Designing a minibinder against DndE

The target is the DNA sulfur modification protein DndE from Actinomycetes, or possibly one domain of it: MPIDNIKLSQQARDQLVTLKRRTKIAHWNVLCRWAFCRSLAEPAPPPAAKHPADSNVEMNWRTFAGTHGDIYWALLRQRCHNDGLPLDEETLAQQFRIHLHRGIGYLVGDPNMKTITDLLDLAVDPPAA

The starting binder has 72 residues: MSRRGGFSPFADDGSSPRQRLIRYMMIREFLEIMKEMGILQDVVDEMFEALERGSSRREFERLRRRFKRRHR

Computed backbone of the complex, before any changes:
Amino acid sequence: MPIDNIKLSQQARDQLVTLKRRTKIAHWNVLCRWAFCRSLAEPAPPPAAKHPADSNVEMNWRTFAGTHGDIYWALLRQRCHNDGLPLDEETLAQQFRIHLHRGIGYLVGDPNMKTITDLLDLAVDPPAA
Amino acid sequence: MSRRGGFSPFADDGSSPRQRLIRYMMIREFLEIMKEMGILQDVVDEMFEALERGSSRREFERLRRRFKRRHR
């Protein structure tokens, strides 16, 4: 597995608690997959940010990715390539954390993200220019 | 990583294959969540079928509107 341990920042954990309440989704990994995709959909490269691994929310890659891990991994590699980054394992792990945390922030901070059906609208709506 | 069959999410709207795959995964994840929660299974099944055949944005948005109308 390409990433052995995914441990969220305390801020990200708190943001996911809010998202669980809004969407009624019971599972951390489900919201994390949605968040990861949300960040990948953003055309702007994410800023370099350090996200401390200081929460009690922890999962491995298989738990995060479910049955589509090859697709999520390929999407990450393709995004890093498009952003002009190396594709070594450490860079990919760092970028995964950056995209995951940015995506969580985007979802919780989106004024249009109030209920579970808003996740569908976010997926279908055209990307920002 | 070539796709076989009806890959779309919205091939004719000018988005790149990467953007379409991201959209595909987000829609698929939403439908899996609805299936797990048992919500509006007839509409959810229809949306899964539309996703599998690579339906147009227009067709999928019609299903989305029907889903949202009934979910409220």
């Amino acid at each position: 597995m390409p990433i052995d341990n995914i441990k969220l920042s305390q801020q990200a954990r708190d943001q996911l608690v809010t998202l669980k309440r809004r969407t009624k989704i019971a599972h951390w990994n489900v919201l994390c997959r949605w968040a990861f995709c949300r960040s990948l959909a953003e055309p702007a490269p994410p800023p370099a940010a350090k996200h401390p691994a200081d929460s009690n929310v922890e999962m491995n890659w298989r738990t995060f990715a479910g049955t589509h891990g090859d697709i999520y991994w390929a999407l990450l590699r393709q995004r890093c390539h498009n952003d002009g980054l190396p594709l070594d394992e450490e860079t990919l792990a760092q970028q995964f954390r950056i995209h995951l945390h940015r995506g969580i922030g985007y979802l919780v901070g989106d004024p249009n993200m109030k209920t579970i059906t808003d996740l569908l609208d976010l997926a279908v709506d055209p990307p920002a220019a | 990583m070539s796709r076989r069959g009806g890959f779309s999410p919205f091939a004719d709207d000018g988005s790149s294959p990467r953007q379409r795959l991201i959209r595909y995964m987000m829609i698929r994840e939403f439908l899996e969540i609805m299936k797990e929660m048992g919500i509006l299974q007839d509409v959810v099944d229809e949306m899964f079928e539309a996703l599998e055949r690579g339906s147009s944005r227009r067709e999928f948005e019609r299903l989305r509107r029907r889903f949202k109308r009934r979910h409220r």

The target site is mostly helical, with nonpolar residues such as Trp34, Leu75, Leu120 and Val124 alongside charged Arg33, Arg79, Asp121 and Asp125. The binder meets it mainly through its first and third helices.

All structures, and all verdicts on binding, are computed rather than measured. Each candidate mutates the baseline, the best binder so far.

Problem: Glu61, in the binder's third helix, touches target Val124. What does E61P do?

Solution: It gives a predicted loss. Pro61 makes no lasting contact and the binder shifts, probably because proline disturbs the helix.

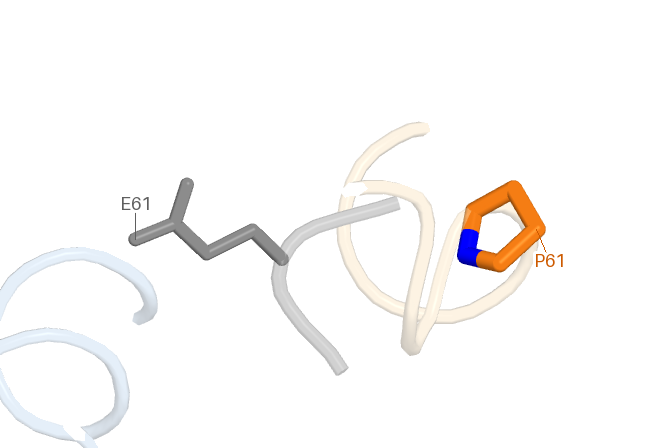
E61P has no target residue near enough to draw; close-ups show old side chains gray, new ones orange and target residues blue. Only one of the repeated predictions is pictured each time, with dashes for its possible hydrogen bonds; a bond that most other predictions lack is treated as absent in the text.

Problem: Third-helix Lys68 forms a salt bridge with target Asp121. How does K68Y fare?

Solution: A loss is predicted. Tyrosine still touches the aspartate, but the charge pairing is gone, which likely explains the cost.

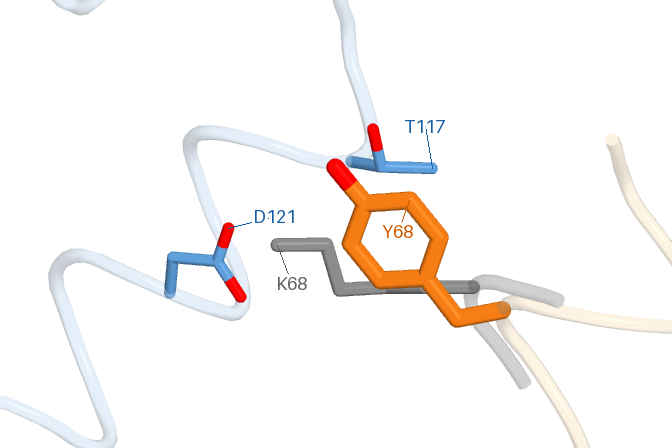
K68Y with target Thr117 and Asp121.

Problem: In the first helix, Ile22 contacts target Cys37, Leu40, Ala41 and Leu75, while Met25 contacts target His68, Ile71 and Tyr72. What follows from I22L+M25L?

Solution: The pair brings a predicted loss. Leu22 gives up target Cys37, and Leu25 keeps only target Ile71. Shape seems to matter, though neither mutation is tested alone.

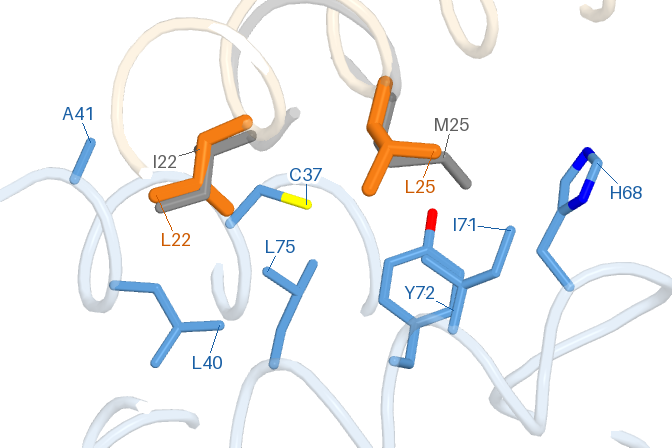
I22L+M25L with target Cys37, His68, Ile71 and Tyr72.

Problem: First-helix Arg18 hydrogen-bonds to the target's Leu40 backbone, touches its Gln78 and lies near its Arg79. What about R18F?

Solution: This is a predicted gain and becomes the baseline. Phe18 rests against target Leu75, Gln78 and Arg79. Nonpolar packing and relief from charge repulsion probably outweigh the missing hydrogen bond.

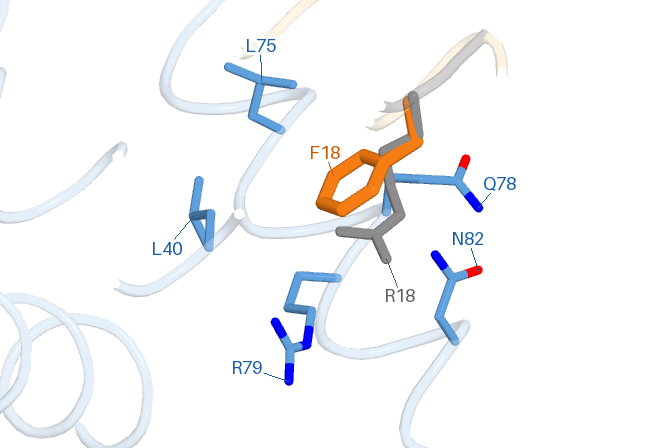
R18F with target Leu40, Leu75, Gln78 and Arg79.

Problem: First-helix Glu29 pairs with the target's Arg33 and touches its Val30 and Trp34. What does E29M do?

Solution: Predicted binding is about unchanged, so the baseline stays. Met29 lies against target Arg33, Trp34 and Cys37, perhaps making up for the salt bridge through packing.

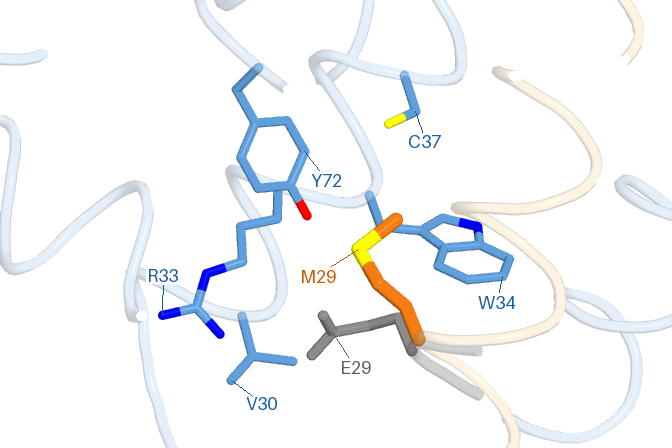
E29M with target Val30, Arg33, Trp34 and Cys37.

Problem: Third-helix Arg57 hydrogen-bonds to the target's Val124 backbone and pairs with its Asp125. How does R57L fare?

Solution: The prediction holds level, and the baseline stands. Leu57 only grazes target Val124, suggesting that the arginine's polar links add little.

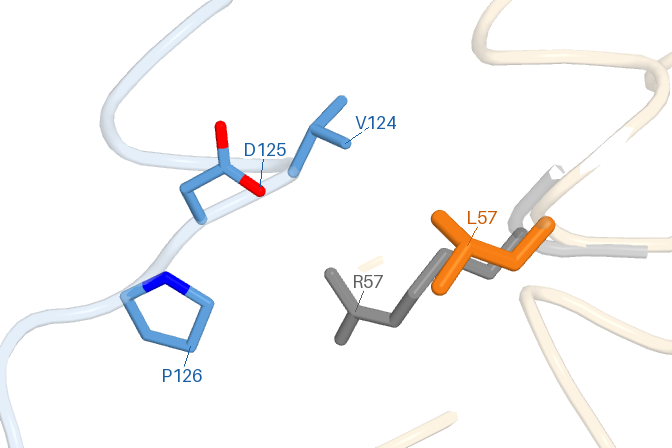
R57L with target Val124, Asp125 and Pro126.

Problem: Beside binder Glu29 and its salt bridge, Phe30 contacts target Trp34, Ile116, Thr117 and Leu120. What comes of E29N+F30W?

Solution: Little change is predicted, and neither mutation is kept. Asn29 touches target Arg33 without a salt bridge. Trp30 meets target Trp34, Leu119 and Leu120 and hydrogen-bonds to the target's Ile116 backbone. The effects may cancel.

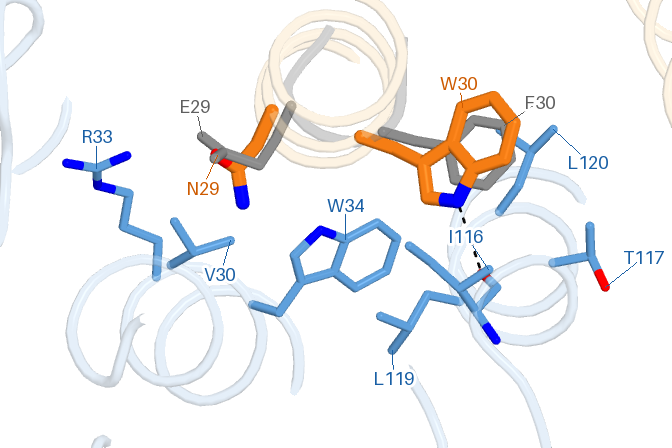
E29N+F30W with target Arg33, Trp34, Ile116 and Leu120.

Problem: First-helix Ile33 touches target Ile25 and Val30. Third-helix Arg64 touches target Leu120 and Val124 and pairs with target Asp121 and Asp125. What about I33D+R64I?

Solution: A predicted gain makes this candidate the baseline. Asp33 hydrogen-bonds to target Trp34, Ile64 keeps the nonpolar contacts, and binder Arg23 now bonds to the target's Val124 backbone. The old salt bridges appear dispensable, but the credit cannot be divided.

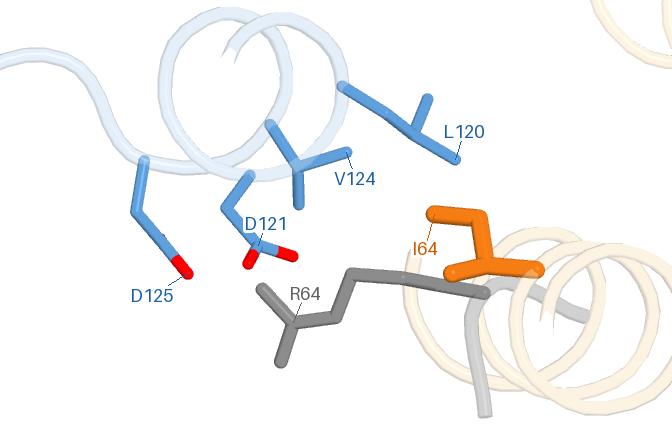
R64I with target Leu120, Asp121, Val124 and Asp125.

Problem: Binder Glu29 engages target Arg33 and Trp34, and binder Ile64 covers target Leu120 and Val124. What does E29D+I64V do?

Solution: The result is a predicted loss. Asp29 keeps the salt bridge and hydrogen-bonds to target Trp34 in place of binder Asp33, while Val64 misses target Val124. The shorter side chains may fit less well.

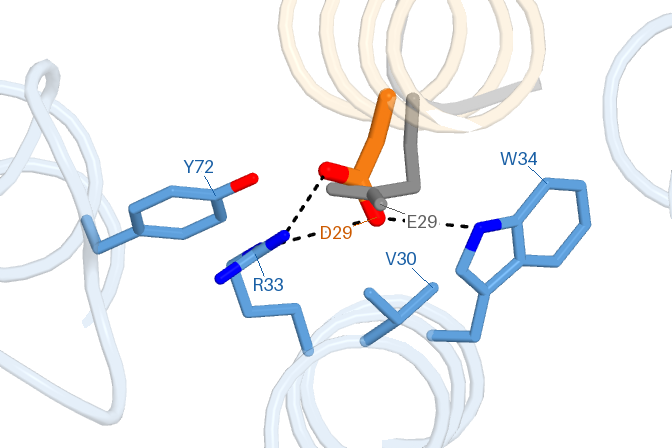
E29D with target Val30, Arg33 and Trp34.

Problem: Binder loop residue Phe10 brushes target Val124, and first-helix Met37 contacts target Lys24, Ile25 and Ile116. How does F10N+M37I fare?

Solution: A large loss is predicted. Neither new residue holds a contact, and binder Arg23 lets go of target Val124. Lost packing at either position could contribute.

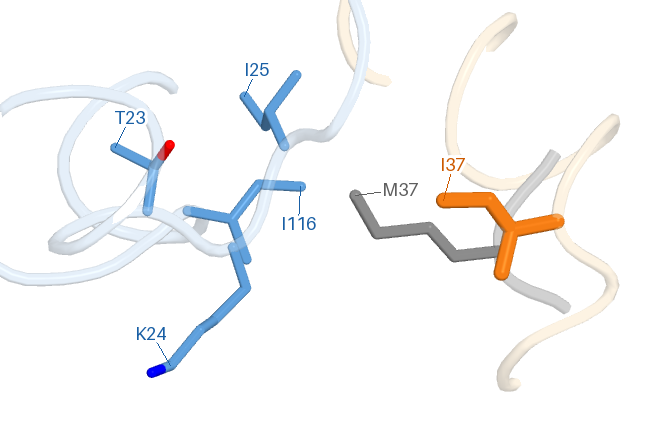
M37I with target Lys24, Ile25 and Ile116.

Problem: First-helix Arg28 skims target His68, and binder Met37 lies against target Lys24, Ile25 and Ile116. What follows from R28E+M37R?

Solution: The pair yields a predicted gain and joins the baseline. Glu28 hydrogen-bonds to target His68, while Arg37 bonds to the target's Thr23 backbone and touches its Lys24. Together these links plausibly outweigh the bond that binder Asp33 loses to target Trp34.

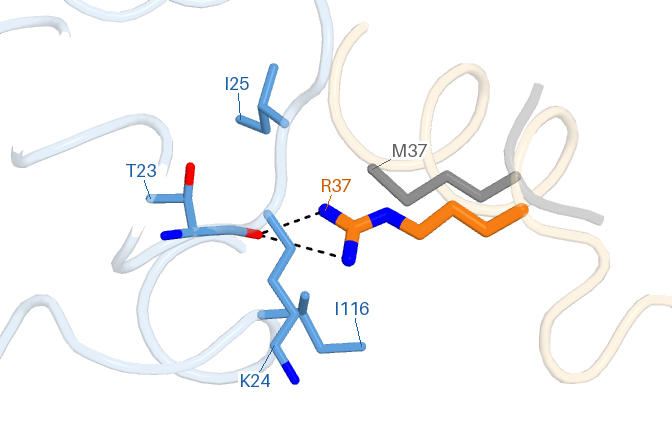
M37R with target Thr23, Lys24, Ile25 and Ile116.

Problem: First-helix Ile27 touches target Ala123. What does I27T do?

Solution: It is predicted to be about neutral and is not kept. Thr27 hydrogen-bonds to that alanine's backbone, apparently an even trade for the packing.

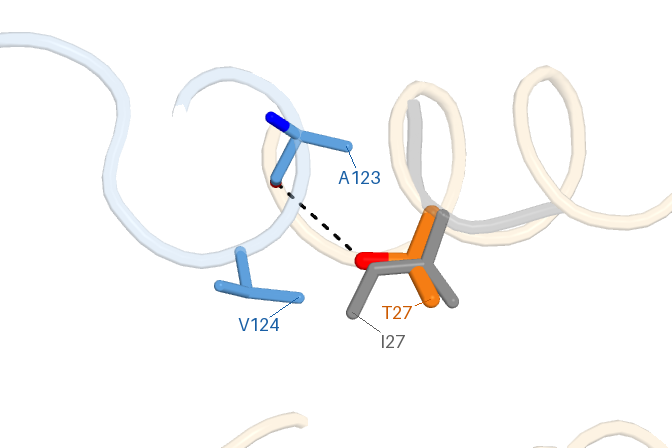
I27T with target Ala123 and Val124.

Problem: First-helix Leu21 contacts target Ile71 and Leu75, and binder Phe30 contacts target Trp34, Ile116 and Leu120. What about L21Y+F30Y?

Solution: This candidate shows a predicted loss. Tyr21 drops target Ile71, while Tyr30 keeps the same partners. Hydroxyl-bearing rings may suit these nonpolar patches poorly, though either mutation could be responsible.

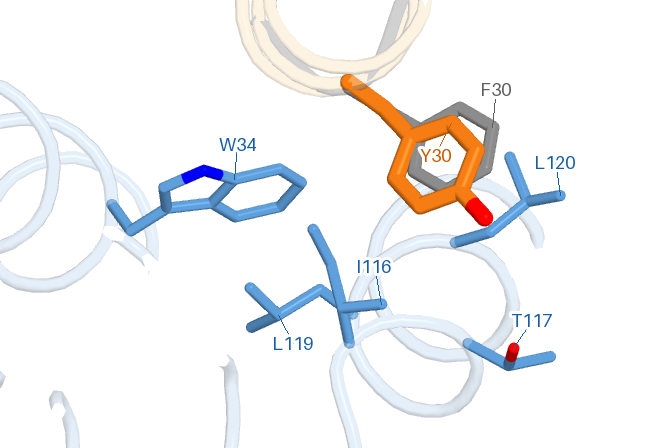
F30Y with target Trp34, Ile116 and Leu120.

Problem: Ile39, in a binder loop, just reaches target Ile116. How does I39V fare?

Solution: Predicted binding hardly moves, and the baseline stays. Val39 has no persistent contact, so this position probably contributes little.

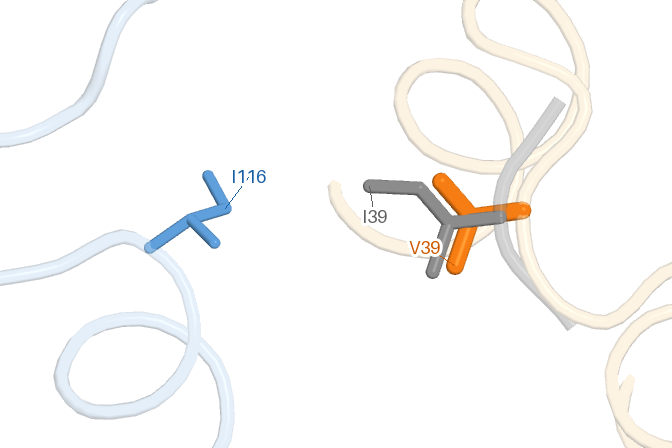
I39V with target Ile116.

Problem: Binder Phe18 meets target Leu75, Gln78 and Arg79, and binder Glu29 meets target Val30, Arg33 and Trp34. What comes of F18Y+E29P?

Solution: The predicted loss is large. Tyr18 keeps its partners and adds a hydrogen bond to the target's Leu40 backbone, but Pro29 only grazes target Trp34 and Tyr72. A proline within the helix is the likelier cause, although it is not tested alone.

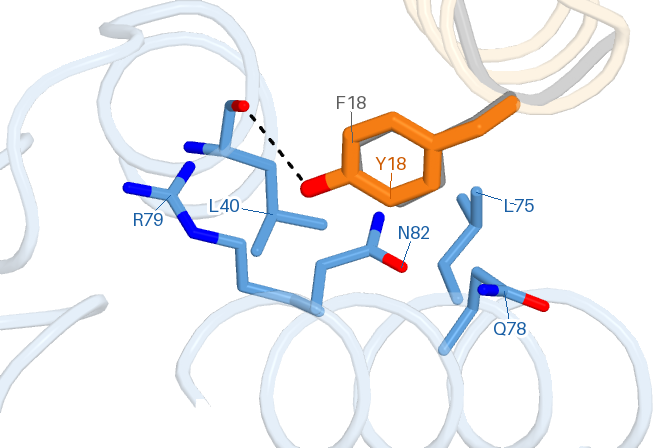
F18Y with target Leu40, Leu75, Gln78 and Arg79.

Problem: Binder Phe30 sits among target Trp34, Ile116 and Leu120, and binder Arg37 engages target Thr23 and Lys24. What does F30V+R37W do?

Solution: It brings a large predicted loss. Val30 keeps those neighbors and adds target Leu119, while Trp37 touches target Lys24 and Ile116 without the backbone bond. That missing bond, or valine filling less space, may be responsible.

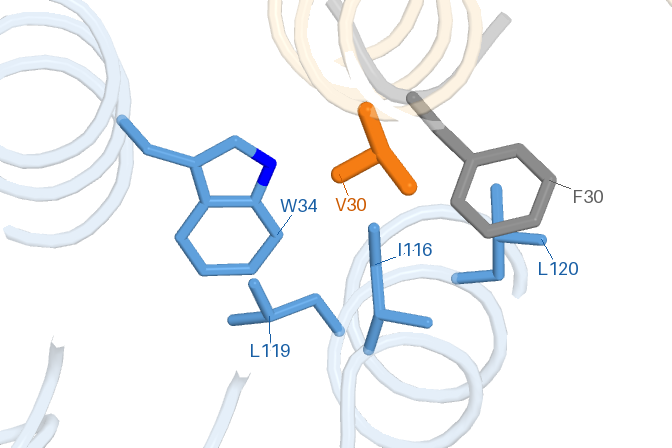
F30V with target Trp34, Ile116, Leu119 and Leu120.

Problem: Binder Glu29 contacts target Val30, Arg33 and Trp34, and binder Asp33 lightly touches target Ile25. What about E29P+D33P?

Solution: A large loss is predicted, and the binder cannot be placed reliably. Prolines a turn apart, lacking backbone hydrogen-bond donors, probably break the first helix.

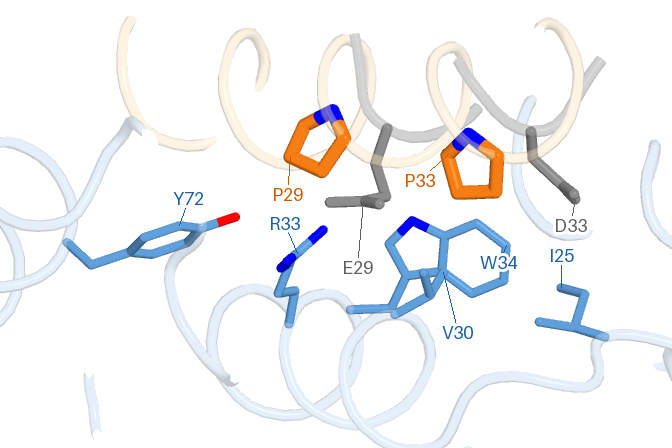
E29P+D33P with target Ile25, Val30, Arg33 and Trp34.

Problem: Binder Glu29 pairs with the target's Arg33 and rests on its Val30 and Trp34. How does E29D fare alone?

Solution: It gives a predicted loss. Asp29 keeps the salt bridge and misses target Val30, but methionine and asparagine also miss it in candidates that hold level. The contacts therefore do not explain this result.

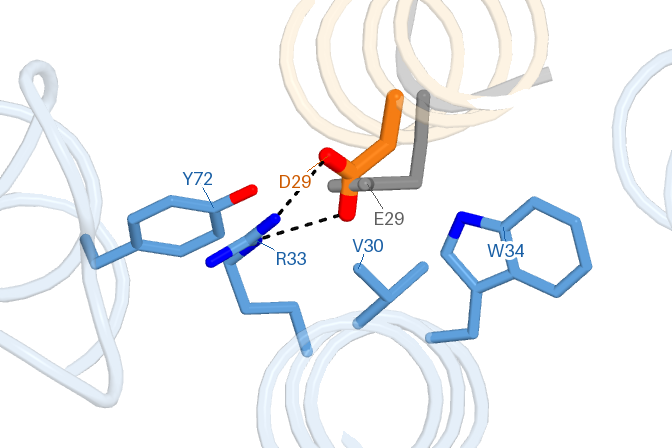
E29D with target Val30, Arg33, Trp34 and Tyr72.

The best design overall carries R18F+R28E+I33D+M37R+R64I, a large predicted gain over the start, with a confidently modelled interface: MSRRGGFSPFADDGSSPFQRLIRYMMIEEFLEDMKERGILQDVVDEMFEALERGSSRREFERLIRRFKRRHR

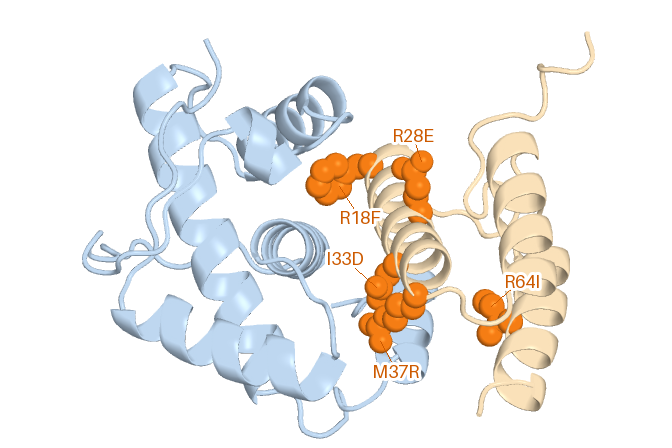
The final complex, with the target pale blue, the binder pale orange and the mutated side chains as orange spheres.

The predictions favor a nonpolar face on the binder's first helix. Phe18 and Leu21 cover target Leu75, Ile22 and Met26 meet target Cys37, Met25 reaches target Tyr72, and Phe30 sits among target Trp34, Ile116 and Leu120. On the third helix, they favor nonpolar Ile64 against target Leu120 and Val124, and positive Lys68 beside target Asp121.

Around this face, they favor long polar side chains, with binder Glu28 and Arg37, adopted together, bonding to the target's His68 and Thr23 backbone. Binder position 29 accepts glutamate or methionine more readily than aspartate.

They disfavor prolines in the contacting helices and a positive charge near target Arg79. Paired mutations also suggest caution with leucine at binder positions 22 and 25, tyrosine at 21 and 30, valine at 30, and isoleucine or tryptophan at 37.